Q: The target is bacterial large ribosomal subunit protein uL23: MTMTEFDPYAHVVRPVMTERSTGLKEKHNQYVFEVQLGSTKTDIKRAIEHIFKVHVSRVRTMRVGGKFRRFGRNTGYRPDWKKAFVTLKSGETIDLMEQSA

The starting minibinder is: SREARRALRRLKRRLQEIVDDPELDDDEKLRLIRQATRRFVRGQLRIFRREARRLGMSEEEYQRRRSRARNEARALAWGASLDVYVQMALRSQ

Structure prediction before any mutation:
């Protein structure tokens, strides 16, 4: 059984849209993604490079606390998650809007 | 296969229904989108296993190809979900 085939889509969950990612003012080589809690910076770099065919120069991560309800039978629907701030090689971009047209 | 393609179209329709539902807040939409994409991937693997059995694929070859099939299913689900994530972001402006 091979357990080692790299699956980039197991690491990167979704883009996190910001004012910059919606094309408001400036073009930047920095993007934000939700990633799996267990994903390392190396995993995220490899995944983004594979998915978008770009070169990643830097990855920063932070854990974001989830929202939890205290009173209902339903627990909070937003568990902890990890946010990745991805900087691309100068001159490279990801066009998320073109994919959605 | 036709069954696999129909499942993808069904996923896309379901994702659009989720994003268009006025009674769901964004947290609920995100949860349902994740649920739908996970179900789609499991369904694609189920279809792949059935086809592998029909073709007489050895267990070793099936296991080798299963990882690739899962990655491809995830890629399809990821692409389908990107459209609705962008729609959600644009509506929140």
């Amino acid at each position: 059984m091979t357990m080692t085939e790299f699956d980039p889509y197991a690491h990167v969950v979704r883009p996190v849209m910001t004012e910059r990612s919606t094309g408001l003012k400036e073009k930047h080589n920095q993007y934000v993604f939700e990633v799996q809690l267990g994903s390392t910076k190396t995993d995220i770099k490899r995944a983004i490079e594979h998915i978008f065919k770009v070169h990643v120069s830097r990855v920063r991560t932070m854990r974001v606390g989830g929202k939890f309800r205290r009173f209902g039978r339903n627990t909070g629907y937003r568990p902890d998650w990890k946010k990745a701030f991805v900087t691309l090689k100068s001159g490279e971009t990801i066009d998320l809007m073109e994919q959605s047209a | 296969s036709r069954e696999a393609r129909r499942a993808l179209r069904r996923l896309k329709r379901r994702l659009q229904e989720i994003v268009d539902d006025p009674e769901l807040d964004d947290d609920e939409k995100l949860r349902l989108i994740r649920q739908a994409t996970r179900r789609f991937v499991r369904g694609q693997l189920r279809i792949f296993r059935r086809e592998a059995r029909r073709l007489g694929m050895s267990e070793e070859e099936y296991q080798r190809r299963r990882s690739r099939a899962r990655n491809e299913a995830r890629a399809l689900a990821w692409g389908a979900s990107l459209d609705v994530y962008v729609q959600m972001a644009l509506r929140s402006q």

A: All structures and binding changes here are computed predictions, not laboratory measurements.

Q: Is the effect of the binder change Arg74Val on affinity positive, negative, or null?

A: Strongly negative, by prediction. Arg74, in the binder's third helix, forms a salt bridge with target Asp7 and rests against Tyr9. The mutant cannot be placed reliably, probably because valine has neither the charge nor the reach.

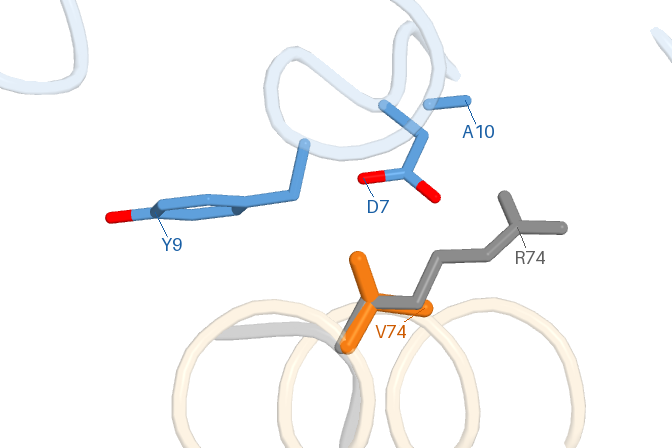
Arg74Val overlaid on the starting pose, with the old side chain gray, the new one orange, and target Asp7, Tyr9 and Ala10 blue. Throughout, dashed lines are the polar contacts of just the one model drawn; the description keeps to bonds found in a majority of the models.

Q: Is Leu90Gly/Gln93Val bad news for binding?

A: Yes, predicted binding suffers badly, and no dependable arrangement emerges. Leu90, late in the third helix, touches target Met97, while the binder's terminal Gln93 has no steady partner. Losing the leucine's hydrophobic contact is the likelier cause, though the changes are not separated.

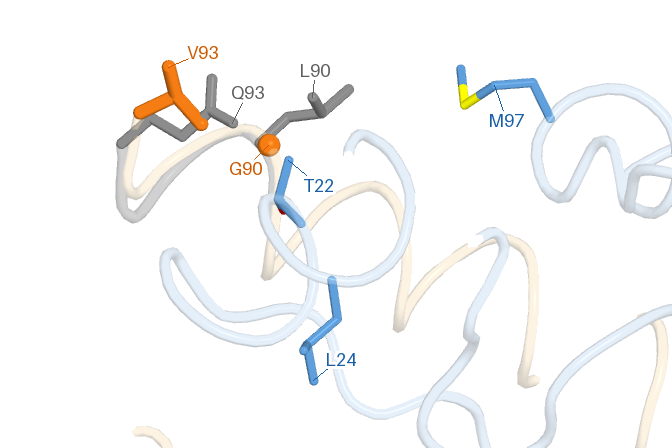
Leu90Gly/Gln93Val with target Thr22, Leu24 and Met97.

Q: Which better describes Asp27Gly/Leu90Arg: a stronger binder than the running best, or a weaker one?

A: A much weaker one in the prediction, with its placement uncertain. Glycine removes the second-helix charge that pairs with target Arg78, and arginine puts a charge where leucine meets target Met97. Either could hurt.

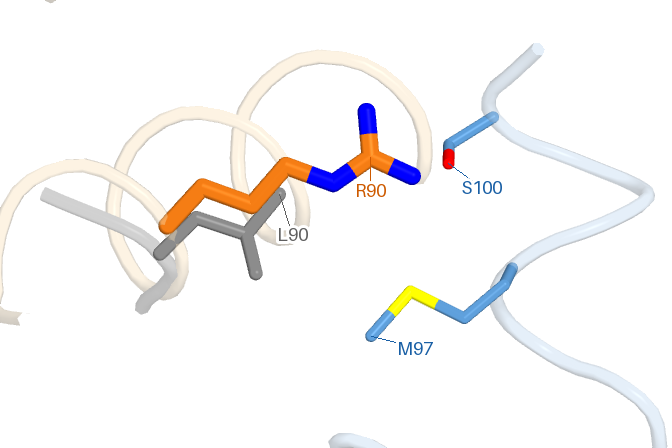
Leu90Arg overlaid on the starting pose, near target Met97 and Ser100.

Q: Gain, loss or no change from Asn71Ile?

A: A large predicted gain, making this mutant the running best. In the third helix, Asn71 touches target Asp7; isoleucine keeps that contact and reaches Glu5 too. Its nonpolar surface may fit better against the carbon portions of this acidic loop. Elsewhere, binder Asp27 gains a salt bridge with target Arg69.

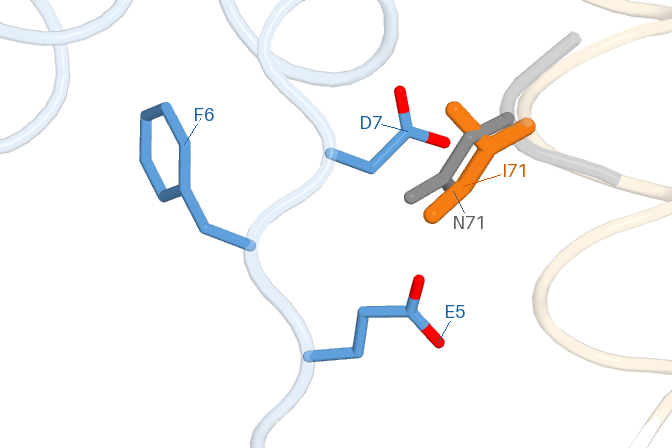
Asn71Ile with target Glu5, Phe6 and Asp7.

Q: With Ile71 carried forward, is the effect of Asp27Glu/Ile71Glu positive, negative, or null?

A: Sharply negative, with no trustworthy complex predicted. Glutamate at 71 would bring negative charge beside target Glu5 and Asp7, so repulsion is plausible. Lengthening binder Asp27 might also disturb its pairing with target Arg69 and Arg78.

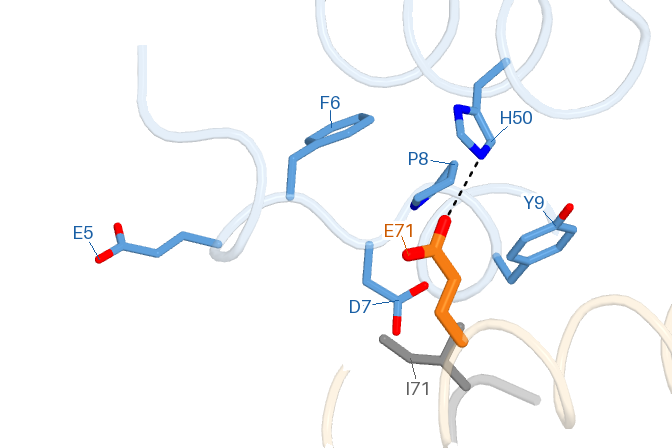
Ile71Glu with target residues including Glu5, Asp7 and Tyr9.

Q: Does Trp78Ile/Tyr85Pro spell trouble for binding?

A: Yes, modelled binding falls steeply and the docking becomes uncertain. Binder Trp78 nestles among target Tyr9, Val12, Ile51 and Phe52 and hydrogen-bonds to the Val12 backbone, while binder Tyr85 lies against target Arg14. Both aromatic side chains go, and proline may distort the third helix.

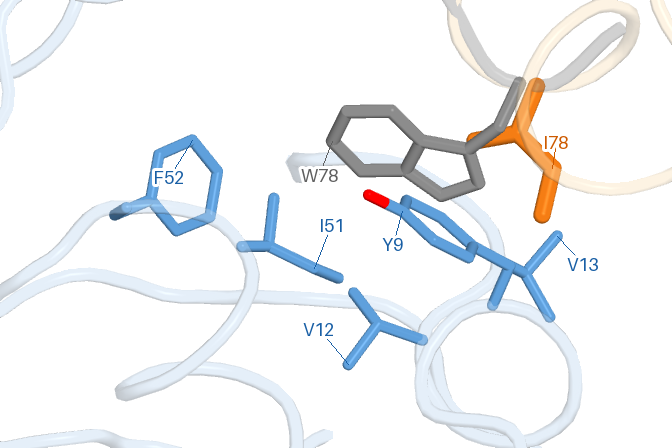
Trp78Ile overlaid on the earlier pose, among target Tyr9, Val12, Ile51 and Phe52.

Q: Is Ile71Arg/Trp78Phe a stronger binder than the running best, or a weaker one?

A: Neither; it is predicted to bind about equally and is not kept. Phenylalanine touches the same hydrophobic target residues as tryptophan, without the hydrogen bond. Arg71 contacts target Asp7 but not Glu5. Binder Asp27, Glu28 and Arg68 also lose their links to target Arg69, Phe71 and Glu5, respectively. The contacts don't explain why these losses cost so little.

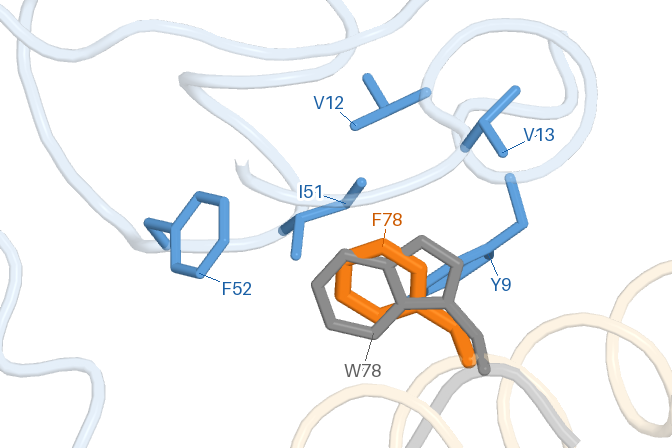
Trp78Phe with target Tyr9, Val12, Ile51 and Phe52.

Q: Gain, loss or no change from Trp78Met/Tyr85Glu?

A: A large computed loss, with no clear binding geometry. Flexible methionine may fill the target's hydrophobic pocket less well than a ring. Glutamate could in principle pair with target Arg14, but it gives up the broad face tyrosine offers that residue.

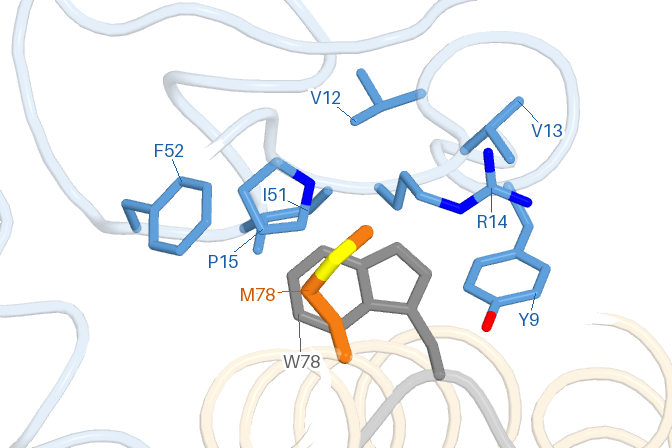
Trp78Met with target residues including Tyr9, Ile51 and Phe52.

Q: Is the effect of Ala75Ile/Trp78Arg positive, negative, or null?

A: Very negative in the model, which cannot settle on a placement. Arginine at binder position 78 would push a charge into the hydrophobic pocket, and branched isoleucine may sit awkwardly where Ala75 meets target Tyr9. Their shares of the loss are unknown.

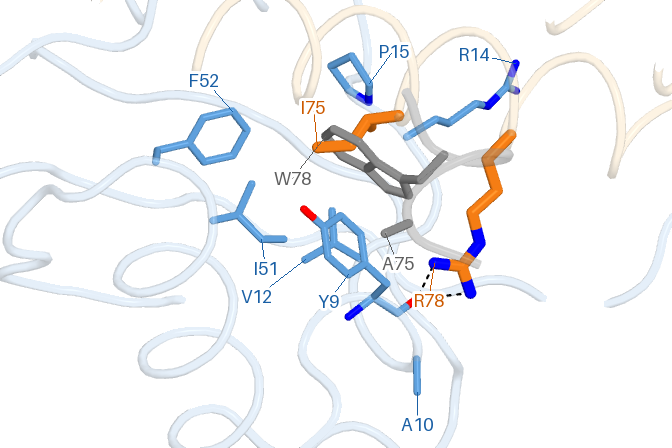
Ala75Ile/Trp78Arg with target residues including Tyr9, Val12, Ile51 and Phe52.

Q: Frankly, is Asp27Lys/Leu82Gln bad news?

A: Yes, expected binding drops heavily, leaving no reliable pose. Lysine reverses the charge facing target Arg69 and Arg78. Glutamine makes a third-helix position polar where leucine leans on target Pro15 and Gln99. Both repulsion and poorer packing may contribute.

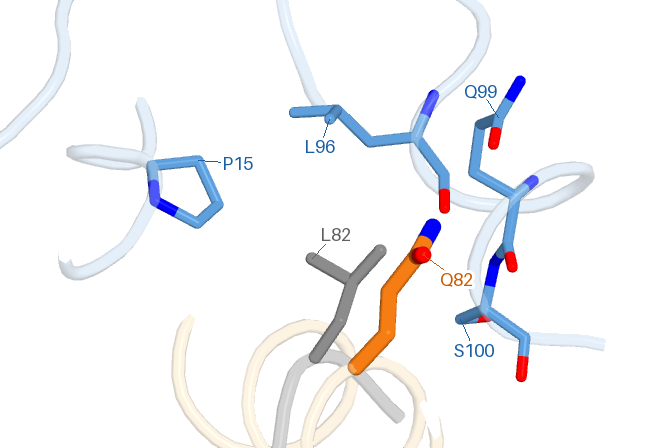
Leu82Gln overlaid on the earlier pose, near target Pro15, Leu96, Gln99 and Ser100.

Q: Which describes Asp27His/Arg34Lys: stronger than the running best, or weaker?

A: Weaker, by prediction. His27 still touches target Arg78, but the salt bridges to that residue and Arg69 disappear, as does binder Glu28's contact with target Phe71. Also in the second helix, Lys34 pairs with target Glu34, whereas Arg34 has no steady partner in the running best. That new bridge apparently fails to compensate.

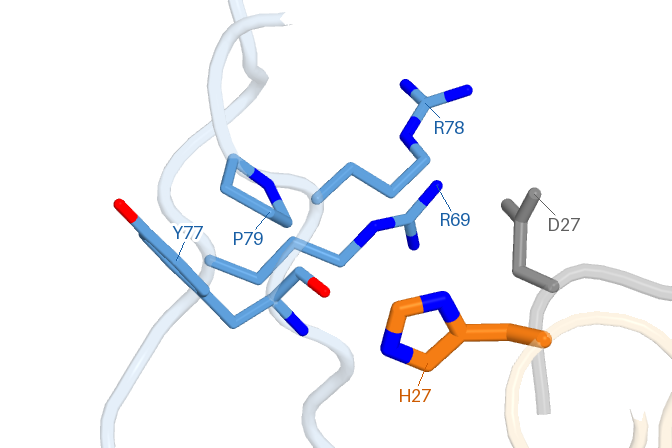
Asp27His with target Arg69, Tyr77, Arg78 and Pro79.

Q: Gain, loss or no change from Arg68Ile/Ala89Gln?

A: A heavy predicted loss, with the binder's position unresolved. Isoleucine cannot replace Arg68's salt bridge to target Glu5. Farther along the third helix, glutamine may crowd the spot where little Ala89 meets target Met17.

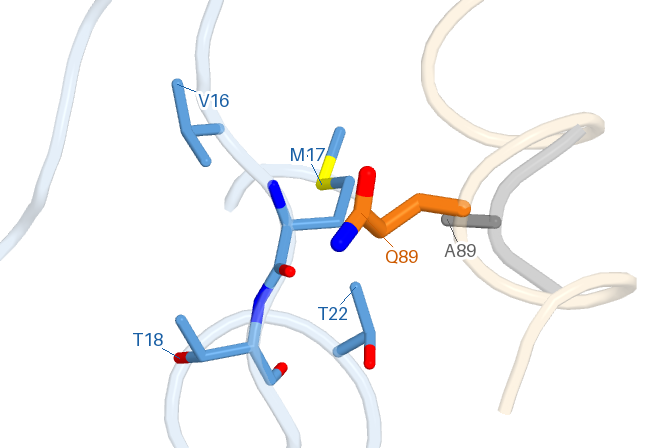
Ala89Gln overlaid on the earlier pose, near target Val16, Met17, Thr18 and Thr22.

Q: Is the effect of Asp27Glu/Trp78Pro positive, negative, or null?

A: Strongly negative, and no convincing complex is predicted. Proline removes the ring from the target's pocket and lacks the backbone NH a helix relies on. That seems more disruptive than lengthening the acid facing target Arg69 and Arg78, but neither change is isolated.

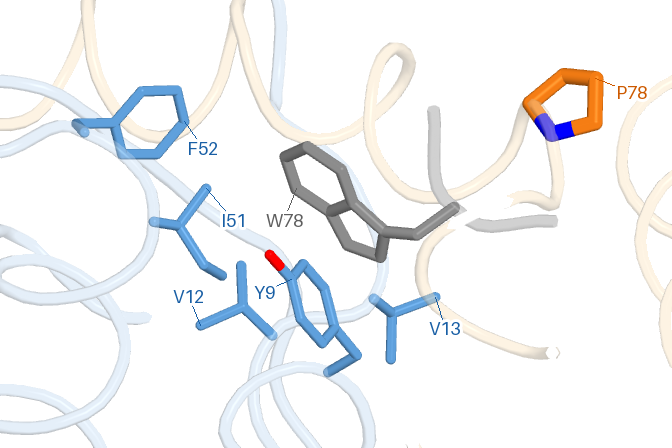
Trp78Pro overlaid on the earlier pose, among target Tyr9, Val12, Ile51 and Phe52.

Q: Is Arg31Ala/Leu82Gln bad news for binding?

A: Yes, predicted binding suffers. Trimming second-helix Arg31 removes its contact with target Phe71. Gln82 trades leucine's packing against target Pro15 and Gln99 for a hydrogen bond to the Val13 backbone. The binder shifts, and its Val86 leaves target Leu96, suggesting that the new bond is a poor exchange for the lost packing.

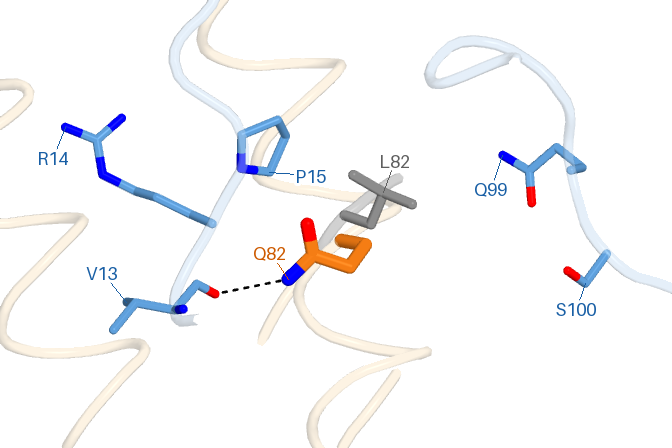
Leu82Gln with target residues including Val13, Pro15 and Gln99.

Q: Is Asp27Tyr/Ala75Ile stronger than the running best, or weaker?

A: Far weaker in the model, with no dependable placement. Tyrosine cannot make aspartate's salt bridges to target Arg69 and Arg78, and isoleucine may fit poorly against target Tyr9. As before, Ala75Ile has a companion change, so its own effect is unclear.

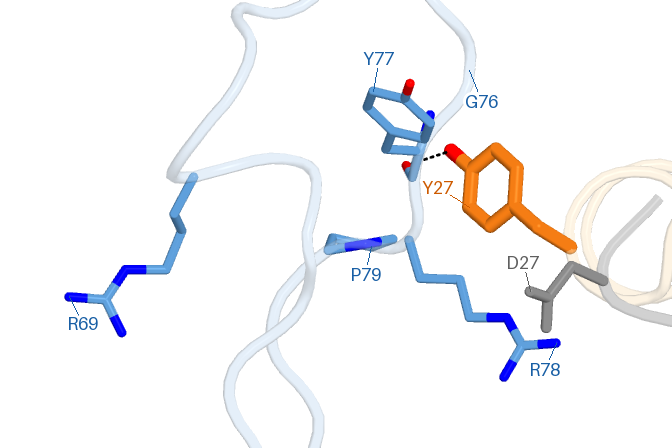
Asp27Tyr with target residues including Arg69 and Arg78.

Q: Gain, loss or no change from Gly79Phe/Asp83Arg?

A: A predicted gain, and both third-helix changes join the running best. Gly79 has no steady target contact, whereas Phe79 lies against target Tyr9. Asp83 only grazes target Ser100, while Arg83 rests on it. Binder Arg74 loses contact with target Ala10. The larger side chains probably cover more of the target, though neither can take sole credit.

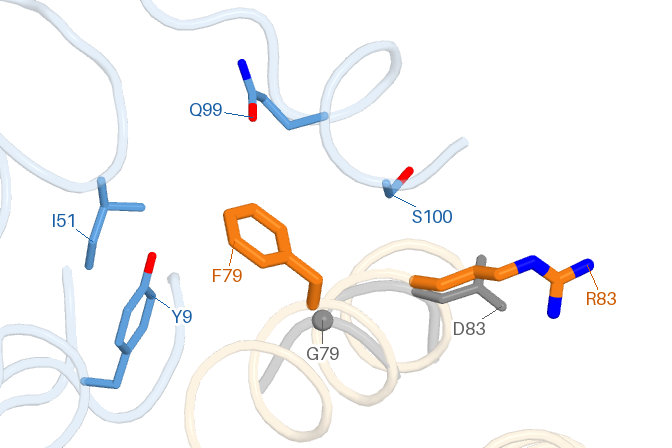
Gly79Phe/Asp83Arg with target Tyr9, Ile51, Gln99 and Ser100.

Q: On that background, is the effect of Asp27Glu/Ile71Lys positive, negative, or null?

A: Negative by a wide predicted margin. Glu27 keeps the salt bridge to target Arg78 and also packs against it. Lys71 touches target Asp7 and hydrogen-bonds to the Phe6 backbone, but loses the contacts Ile71 makes here with target Glu5 and Tyr9. Packing may matter more than complementary charge at this spot, although the contacts hardly explain so large a drop.

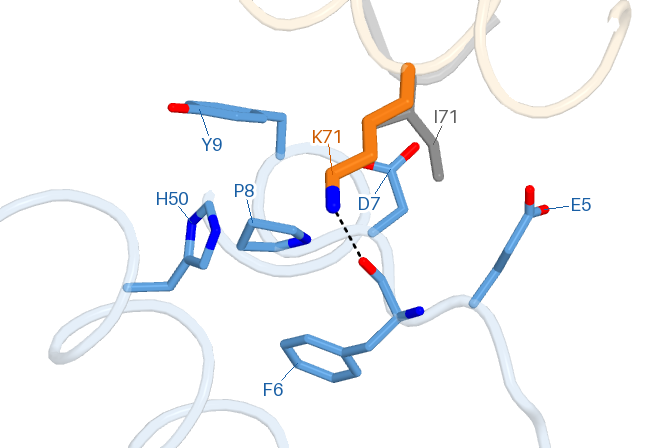
Ile71Lys with target residues including Glu5, Phe6, Asp7 and Tyr9.

Q: Does Ala75Lys/Trp78Phe spell trouble for binding?

A: No, predicted binding rises, and this mutant becomes the running best. Lys75 keeps alanine's contact with target Tyr9, perhaps through its long carbon chain. Phe78 loses the backbone hydrogen bond to target Val12 but packs against that residue, as well as Tyr9, Ile51 and Phe52. Binder Arg74 gains contact with target Tyr9 too. A snugger fit around that tyrosine may explain the pair's benefit.

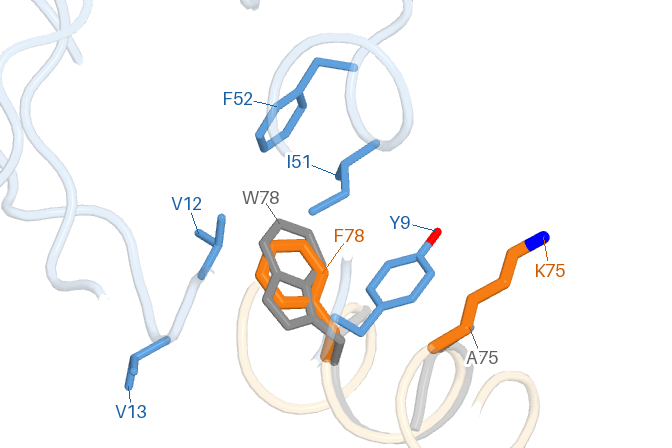
Ala75Lys/Trp78Phe with target Tyr9, Val12, Ile51 and Phe52.

Q: Which design ranks best overall?

A: The one carrying Asn71Ile/Ala75Lys/Trp78Phe/Gly79Phe/Asp83Arg, which has a confidently modelled interface and is predicted to bind far better than the start: SREARRALRRLKRRLQEIVDDPELDDDEKLRLIRQATRRFVRGQLRIFRREARRLGMSEEEYQRRRSRARIEARKLAFFASLRVYVQMALRSQ

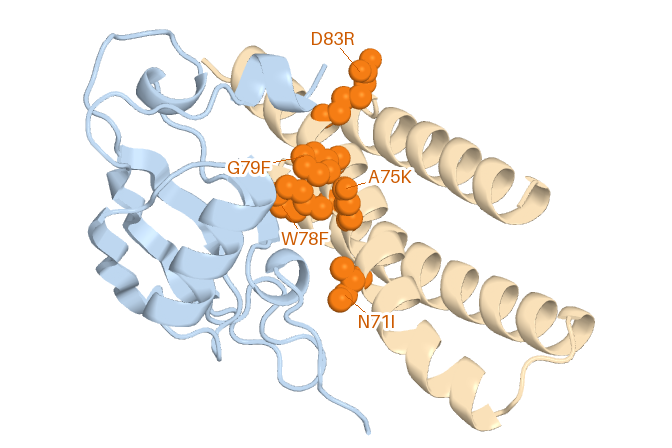
The whole final complex, with the target pale blue, the binder pale orange, and side chains that differ from the start as orange spheres.

Q: What does this target want from a binder?

A: The predictions favor a third helix with an aromatic ring at 78, in the pocket of target Tyr9, Val12, Ile51 and Phe52. Phenylalanine or tryptophan serves, so the hydrogen bond appears dispensable. Nearby, they favor binder Ile71 against target Glu5 and Asp7, and binder Arg74 bridging to Asp7 while joining Lys75 and Phe79 around target Tyr9.

Farther along, the best design keeps nonpolar Leu82 on target Pro15, aromatic Tyr85 on target Arg14, compact Val86 and Ala89 on target Met17, and Leu90 on target Met97, with a long Arg83 reaching target Ser100 and the Ala101 backbone. Complementary charges complete the interface: binder Asp27, Arg34 and Arg68 pair with target Arg78, Glu34 and Glu5, respectively.

The predictions disfavor valine at binder position 74, replacing Asp27, glutamate or lysine at 71, losing the rings at 78 or 85, polar replacements at 82, 89 or 90, and proline within the helix. Most of these warnings come from paired changes, so they are less certain for any single position.